# Fitting a nanobody to an acetyltransferase helix

How do you grip a protein surface where negative charges sit beside aromatic rings and small, oily side chains? Charged groups need partners to replace the water they lose on burial, while nonpolar groups need a close fit. This is the problem posed by the C-terminal helix and neighboring strand of a GNAT family acetyltransferase from Eubacteriales.

The target sequence: MIERTDIFNINFYKKERFHGSYKGMHYRIEKYEPEEGDTVLRVTVWPGPYNFDTTPDEQKNCASYPFTEDGLTQVCDHLNEFYAAHFCN

The starting binder, a nanobody: QVQLVESGGGLVQAGGSLRLSCAASRSDLRVAVMGWYRQAPGKQRELVADILRTGFTNYADSVKGRFTIARDNAKNTAYLQMNSLKPEDTAVYYCNAAIRTRGYERLWGQGTQVTVSS

Predicted structure:
Amino acid sequence: MIERTDIFNINFYKKERFHGSYKGMHYRIEKYEPEEGDTVLRVTVWPGPYNFDTTPDEQKNCASYPFTEDGLTQVCDHLNEFYAAHFCN
Amino acid sequence: QVQLVESGGGLVQAGGSLRLSCAASRSDLRVAVMGWYRQAPGKQRELVADILRTGFTNYADSVKGRFTIARDNAKNTAYLQMNSLKPEDTAVYYCNAAIRTRGYERLWGQGTQVTVSS
């Protein structure tokens, strides 16, 4: 299971992005500033073995959550729930 | 013990609509994922749609734009609104859920027949 502490705090994402993996599920967490609307956390998930740039876009699944500590808890939940739905079997 | 209680389904003419519901028998559970799979005669069971507790949805290409999945986390209930139904949507629809325990447990509903007549 991915732990909330594995993905850092909101201050990290003001300047950085994070790439991790869990049992074949790769993911990236980043700040995203859309043309319209508020800044969000964007989480992208894809199957291995390739990195984000090499992986075709049709294999990538993206979601957005509030750019807050609560939003990071939702990102952590998203990653574990997505794993349960699509990778845990 | 936890069960999935399904409702909805039945016979409808092409172009019509149906709404499926699926409720976990206990509302105090953490249900990570709820969704539907379907199986037509002679075909493999396929994912139709699912929805994470966080609200993230996923749809099979064949139903995008016609079906909408939603959930009520307080009631651990999911809904599948099926619009613009086609004869090829005819199948048994199975509710599925992943329940958070120490890990995850998968539960299946009994299945609901959906028949779309031409």

All structures and binding outcomes here are computational predictions, and none has been measured. Residues are numbered sequentially along each chain, without an antibody numbering scheme. Each variant is built on and compared with the template, the best design so far.

## The three loops along the helix

Would A32G+V33T+Y104W hurt the binder's grip? Yes, predicted binding weakens sharply. In the template, A32 and V33 of CDR1 rest on the target's E81 and A85, and Y104 of CDR3 lies against its A84. The swaps remove a methyl group, add polarity and enlarge a ring. No reliable bound arrangement emerges, so the cause is unclear.

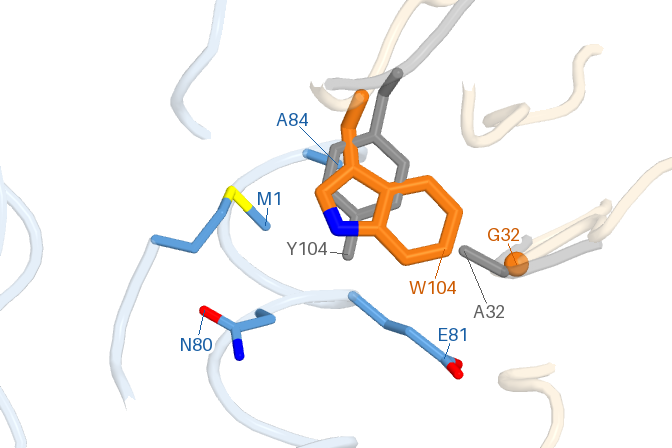
Y104W and A32G near the target's M1, N80, E81 and A84, with old side chains gray, new ones orange and target residues blue. The close-ups each come from a single predicted structure, whose polar contacts are dashed; only those that persist from model to model count as bonds in the text.

Does T54I+F56T hold on more tightly? Seemingly not; its modelled grip loosens. In CDR2, isoleucine keeps T54's packing but cannot make its hydrogen bond to the target's Y65. Threonine only grazes the surface where F56 covered the target's A63, H78 and F82, and the binder's L52 also loses touch with that histidine. Either swap could be responsible.

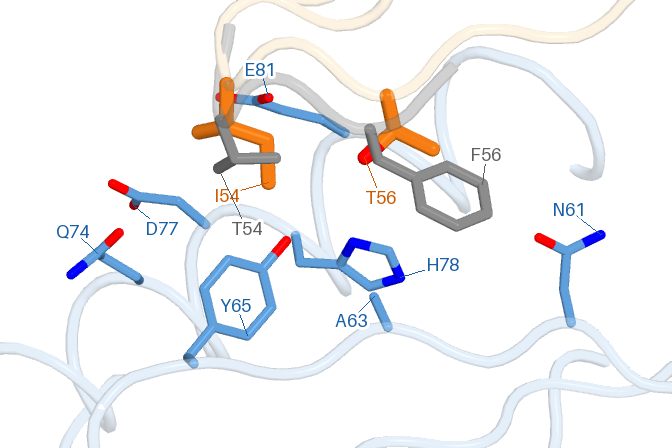
T54I and F56T beside the target's A63, Y65, D77 and H78.

True or false: V33I+N58D changes binding very little. False; predicted binding deteriorates badly. Isoleucine adds bulk where V33 meets the target's A85, and aspartate adds charge where N58 of CDR2 skims its N61 and H86. Without a dependable model of the complex, we cannot tell which matters.

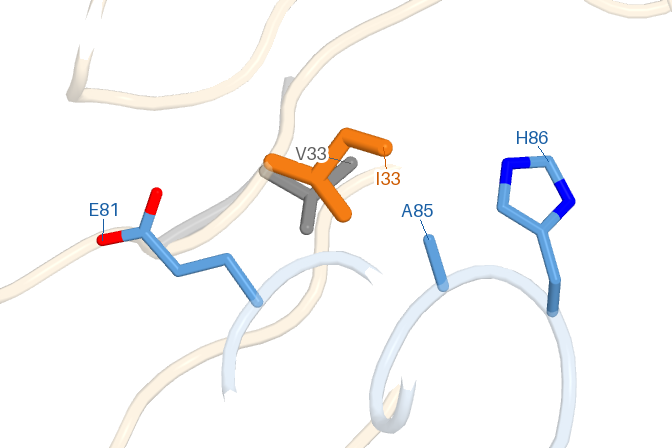
V33I near the target's E81, A85 and H86.

If we make R106V, do we lose affinity? Yes, predicted affinity plunges, and the binder finds no convincing placement. R106 in CDR3 hydrogen-bonds to the target's backbone at A84 and A85, near the helix end. Valine is short and branched, and may simply lack the reach to engage the target from here.

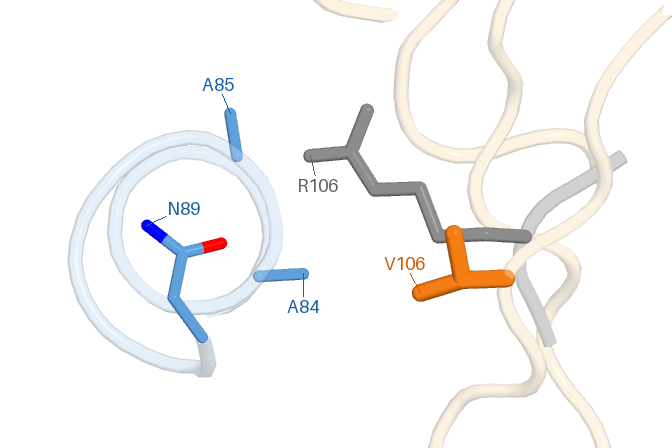
R106V near the target's A84, A85 and N89.

Would F56I+R100Y+Y104H hurt the grip? Yes, the expected loss is large. The swaps remove the ring lying on the target's H78 and F82, replace the CDR3 arginine touching its M1, and shrink the ring on its A84. The resulting complex is too uncertain to show what went missing.

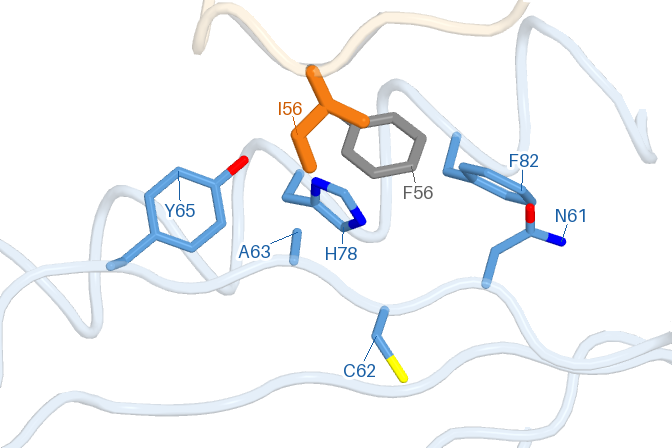
F56I, with the variant laid onto the earlier design's pose, near the target's A63, Y65, H78 and F82.

## Around the target's F82 and A85

Does N58M hold on more tightly? Seemingly yes, and the predicted gain is large. Asparagine only brushed the target's N61 and H86, whereas methionine packs against both and reaches F82. The binder's D50 also gains a hydrogen bond to the target's H86. A flexible, nonpolar chain probably suits these rings better than a short amide does. This variant becomes the template.

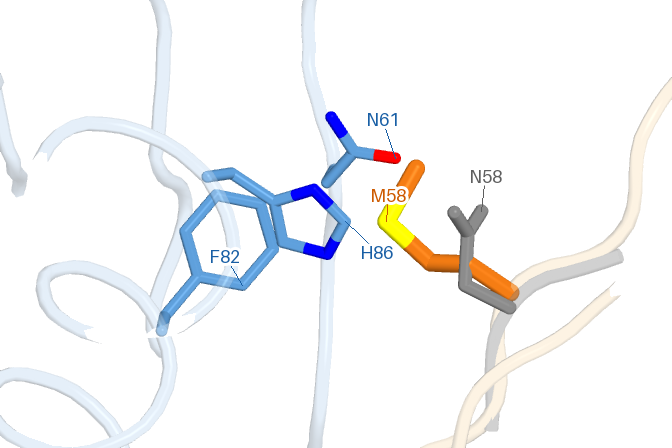
N58M beside the target's N61, F82 and H86.

True or false: A32L+A98I changes binding very little. False; computed binding improves. Leucine keeps position 32 against the target's E81. In CDR3, I98 covers the target's A84 and A85, where A98 made no lasting contact. Alanines leave room for a larger hydrophobic partner, which may explain the gain, though neither swap is tested alone.

Nearby, V33 reaches the target's E81 and Y104 reaches its Y83 and C88, while R100 slips from its M1 and R106 loses the bond to its A84. Both swaps carry forward.

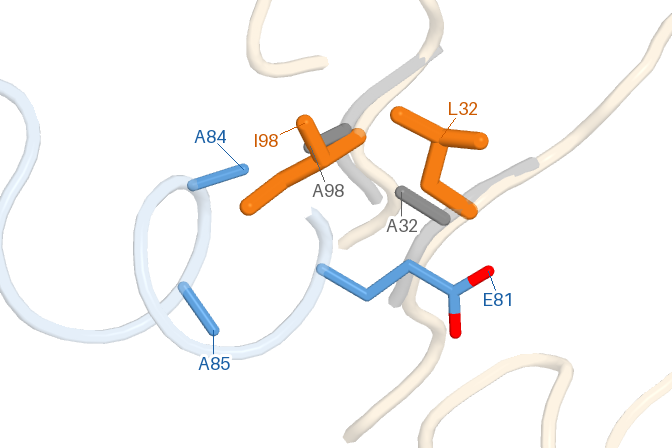
A32L and A98I against the target's E81, A84 and A85.

## The acidic pair, D77 and E81

If we make R30K+R53S+R100Y, do we lose affinity? No, we are predicted to gain it. K30 in CDR1 preserves the salt bridge to the target's D77. S53 in CDR2 gives up arginine's bridges to the target's D77 and E81, but hydrogen-bonds to E81 through both side chain and backbone. Y100 restores packing on the target's M1.

T54 gains contact with the target's Q74 and loses its backbone bond to E81, and L52 leaves the target's F82. The credit cannot be divided, but a design can evidently rank higher with fewer salt bridges. All three swaps join the template.

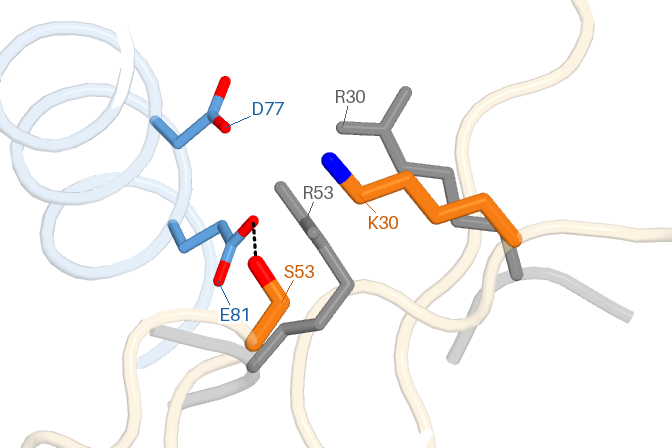
R53S and R30K facing the target's D77 and E81.

Would T54S+Y104E hurt the grip? Yes, modelled binding weakens. Serine keeps the hydrogen bond to the target's Y65 but, lacking threonine's methyl, loses packing on its Q74, D77 and H78. Glutamate hardly reaches the surface where Y104 lay across the target's M1, Y83, A84 and C88 and bonded to its N80 backbone. K30's salt bridge and Y100's packing also disappear, so the losses extend beyond the swapped positions.

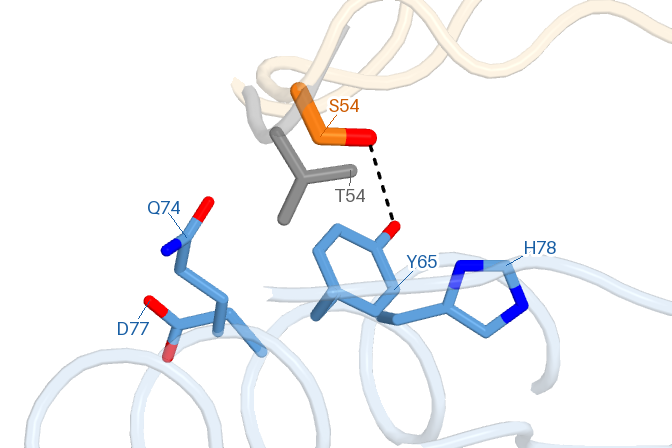
T54S near the target's Y65, Q74, D77 and H78.

Does S53K hold on more tightly? Seemingly not; the predicted grip loosens. Lysine replaces serine's side-chain hydrogen bond with salt bridges to the target's D77 and E81, and L52 and T54 recover their earlier contacts. However, K30 loses its bridge to the target's D77, and T54 leaves its Q74. The lysines may compete for one carboxylate, with the new bridges failing to repay the cost of shedding water.

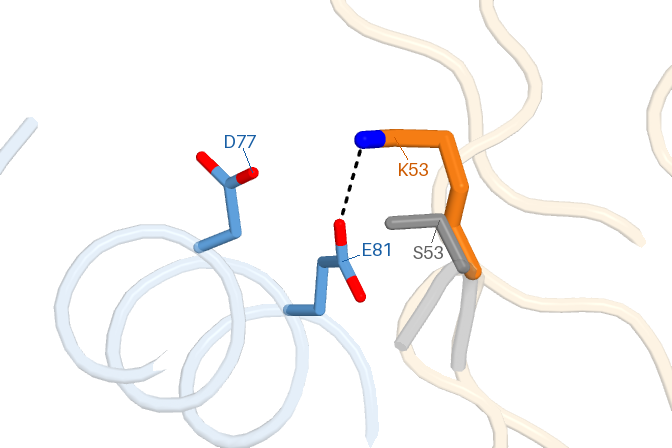
S53K beside the target's D77 and E81.

## The aromatic contacts and the helix end

True or false: L32Y+F56Y+Y104M changes binding very little. False; computed binding deteriorates. Y32 still rests on the target's E81, and Y56 keeps phenylalanine's partners. M104 retains the target's M1 and A84 but loses Y83, C88 and the N80 hydrogen bond. That makes position 104 the likeliest cause, though the new tyrosines may carry costs too.

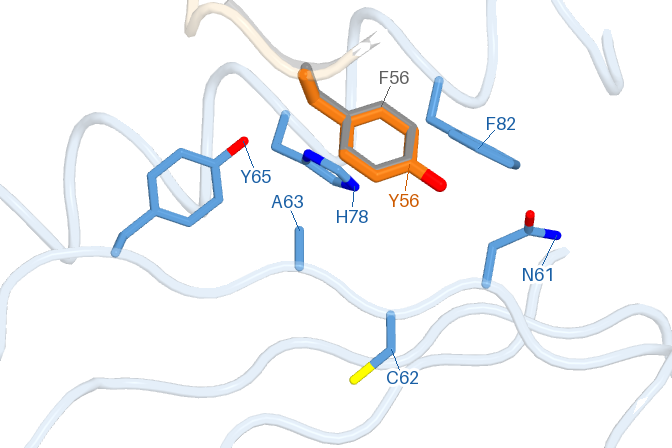
F56Y near the target's A63, Y65, H78 and F82.

If we make V33A+Y104S, do we lose affinity? Yes, predicted affinity falls. A33 leaves the target's E81 and scarcely meets A85, while S104 keeps only a faint touch on its A84. L52 regains the target's F82, but K30's salt bridge goes. Both smaller side chains probably leave useful surface uncovered.

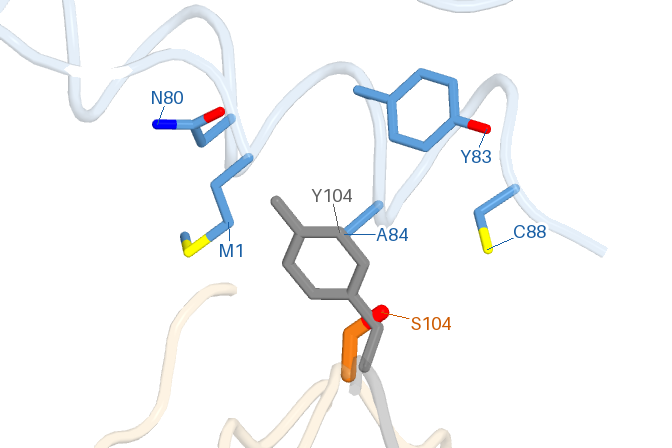
Y104S near the target's M1, N80, Y83, A84 and C88.

Would R106F hurt the grip? No, binding is expected to hold steady, and the template keeps arginine. Phenylalanine trades the hydrogen bonds to the target's A84 and A85 backbone for packing on its C88. Those bonds therefore look replaceable. A long side chain may be what counts, although valine was tried on an earlier template.

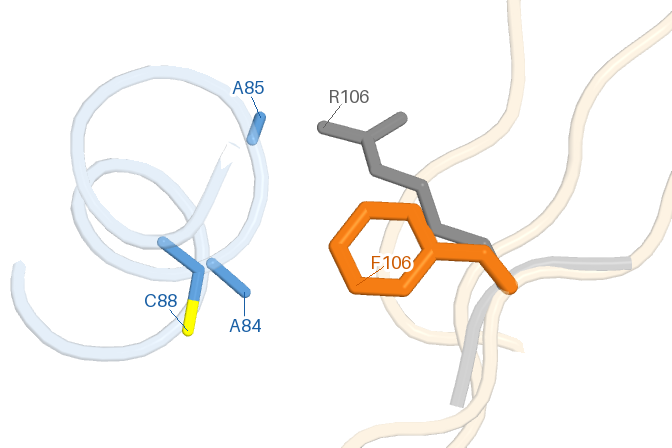
R106F beside the target's A84, A85 and C88.

Does T54I+I98M+Y104L hold on more tightly? Seemingly not; its modelled grip loosens greatly. I54 loses the hydrogen bond to the target's Y65 and the contact with its Q74. M98 shifts from the target's A85 toward C88, keeping A84. L104 keeps much of tyrosine's packing but loses the target's M1 and the N80 bond, and K30's bridge breaks. Nonpolar contact alone seems a poor substitute for these polar links.

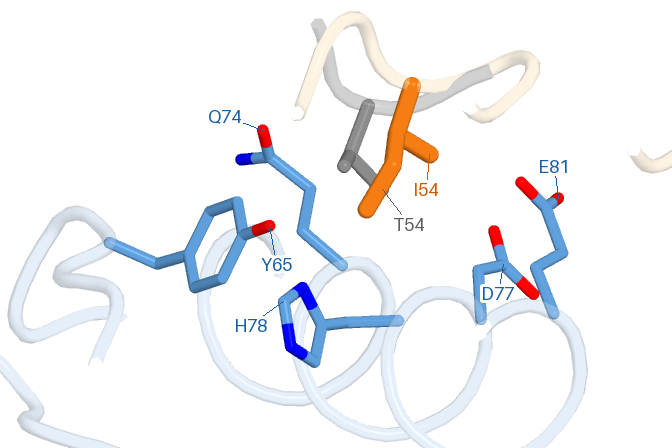
T54I near the target's Y65, Q74, D77, H78 and E81.

## Side chains facing E81

True or false: S53D changes binding very little. False; predicted binding deteriorates severely. The backbone bond to the target's E81 survives, but serine's hydroxyl gives way to a carboxylate close to the target's D77 and E81. Repulsion between like charges is the natural explanation. T54 also loses the target's Q74.

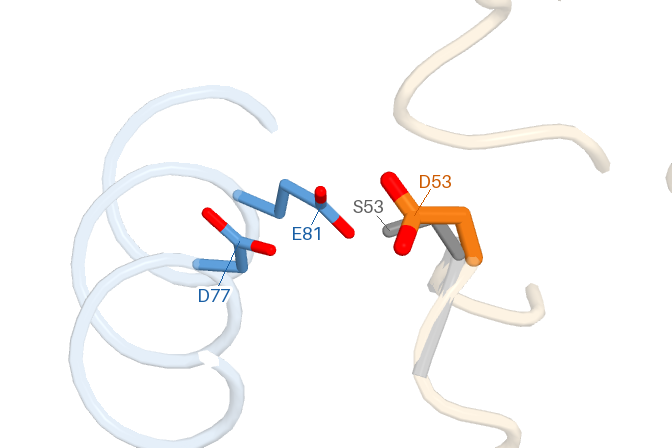
S53D next to the target's D77 and E81.

If we make L32R, do we lose affinity? No, predicted affinity stays about level, and leucine remains. Arginine still packs on the target's E81 and adds salt bridges to its D77 and E81. Their benefit may be offset by the cost of dehydrating and immobilizing a long, charged chain.

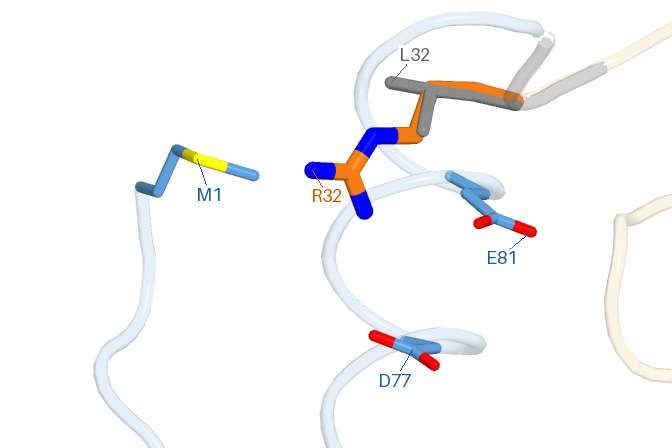
L32R near the target's M1, D77 and E81.

## What this target wants

The best design carries R30K+A32L+R53S+N58M+A98I+R100Y. It is predicted to bind far better than the starting nanobody, with a confidently modelled interface.

Its sequence: QVQLVESGGGLVQAGGSLRLSCAASRSDLKVLVMGWYRQAPGKQRELVADILSTGFTMYADSVKGRFTIARDNAKNTAYLQMNSLKPEDTAVYYCNAIIYTRGYERLWGQGTQVTVSS

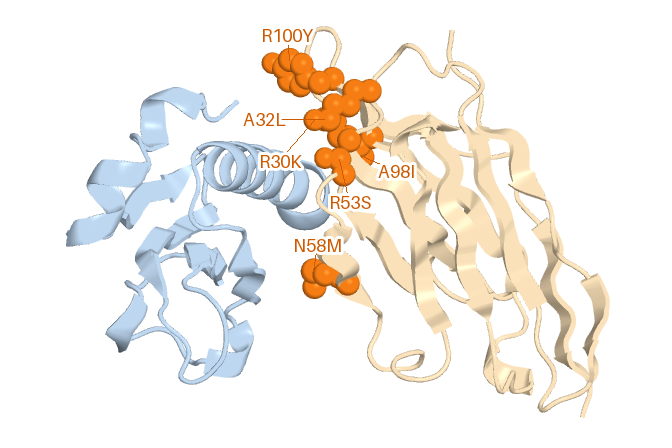
The whole final complex, with the target pale blue, the binder pale orange and side chains that differ from the start as orange spheres.

The predictions favor broad nonpolar coverage of the helix. The clearest single gain is binder M58 against the target's F82 and H86, with D50 bonding to that histidine. Binder L52 and F56 cover the target's H78, V33 and I98 cover its A85, and Y100 meets its M1.

They also favor keeping T54 and Y104, which combine packing with hydrogen bonds to the target's Y65 and N80. Every variant replacing either, or V33 or F56, fares worse, though always with other swaps present. Position 106 accepts arginine or phenylalanine, while valine fares badly.

At the target's D77 and E81, the models prefer K30 for a salt bridge and a small, neutral hydrogen-bond donor at 53, with leucine or arginine at 32. Avoid lysine and especially aspartate at 53, and do not assume that extra salt bridges will raise predicted affinity.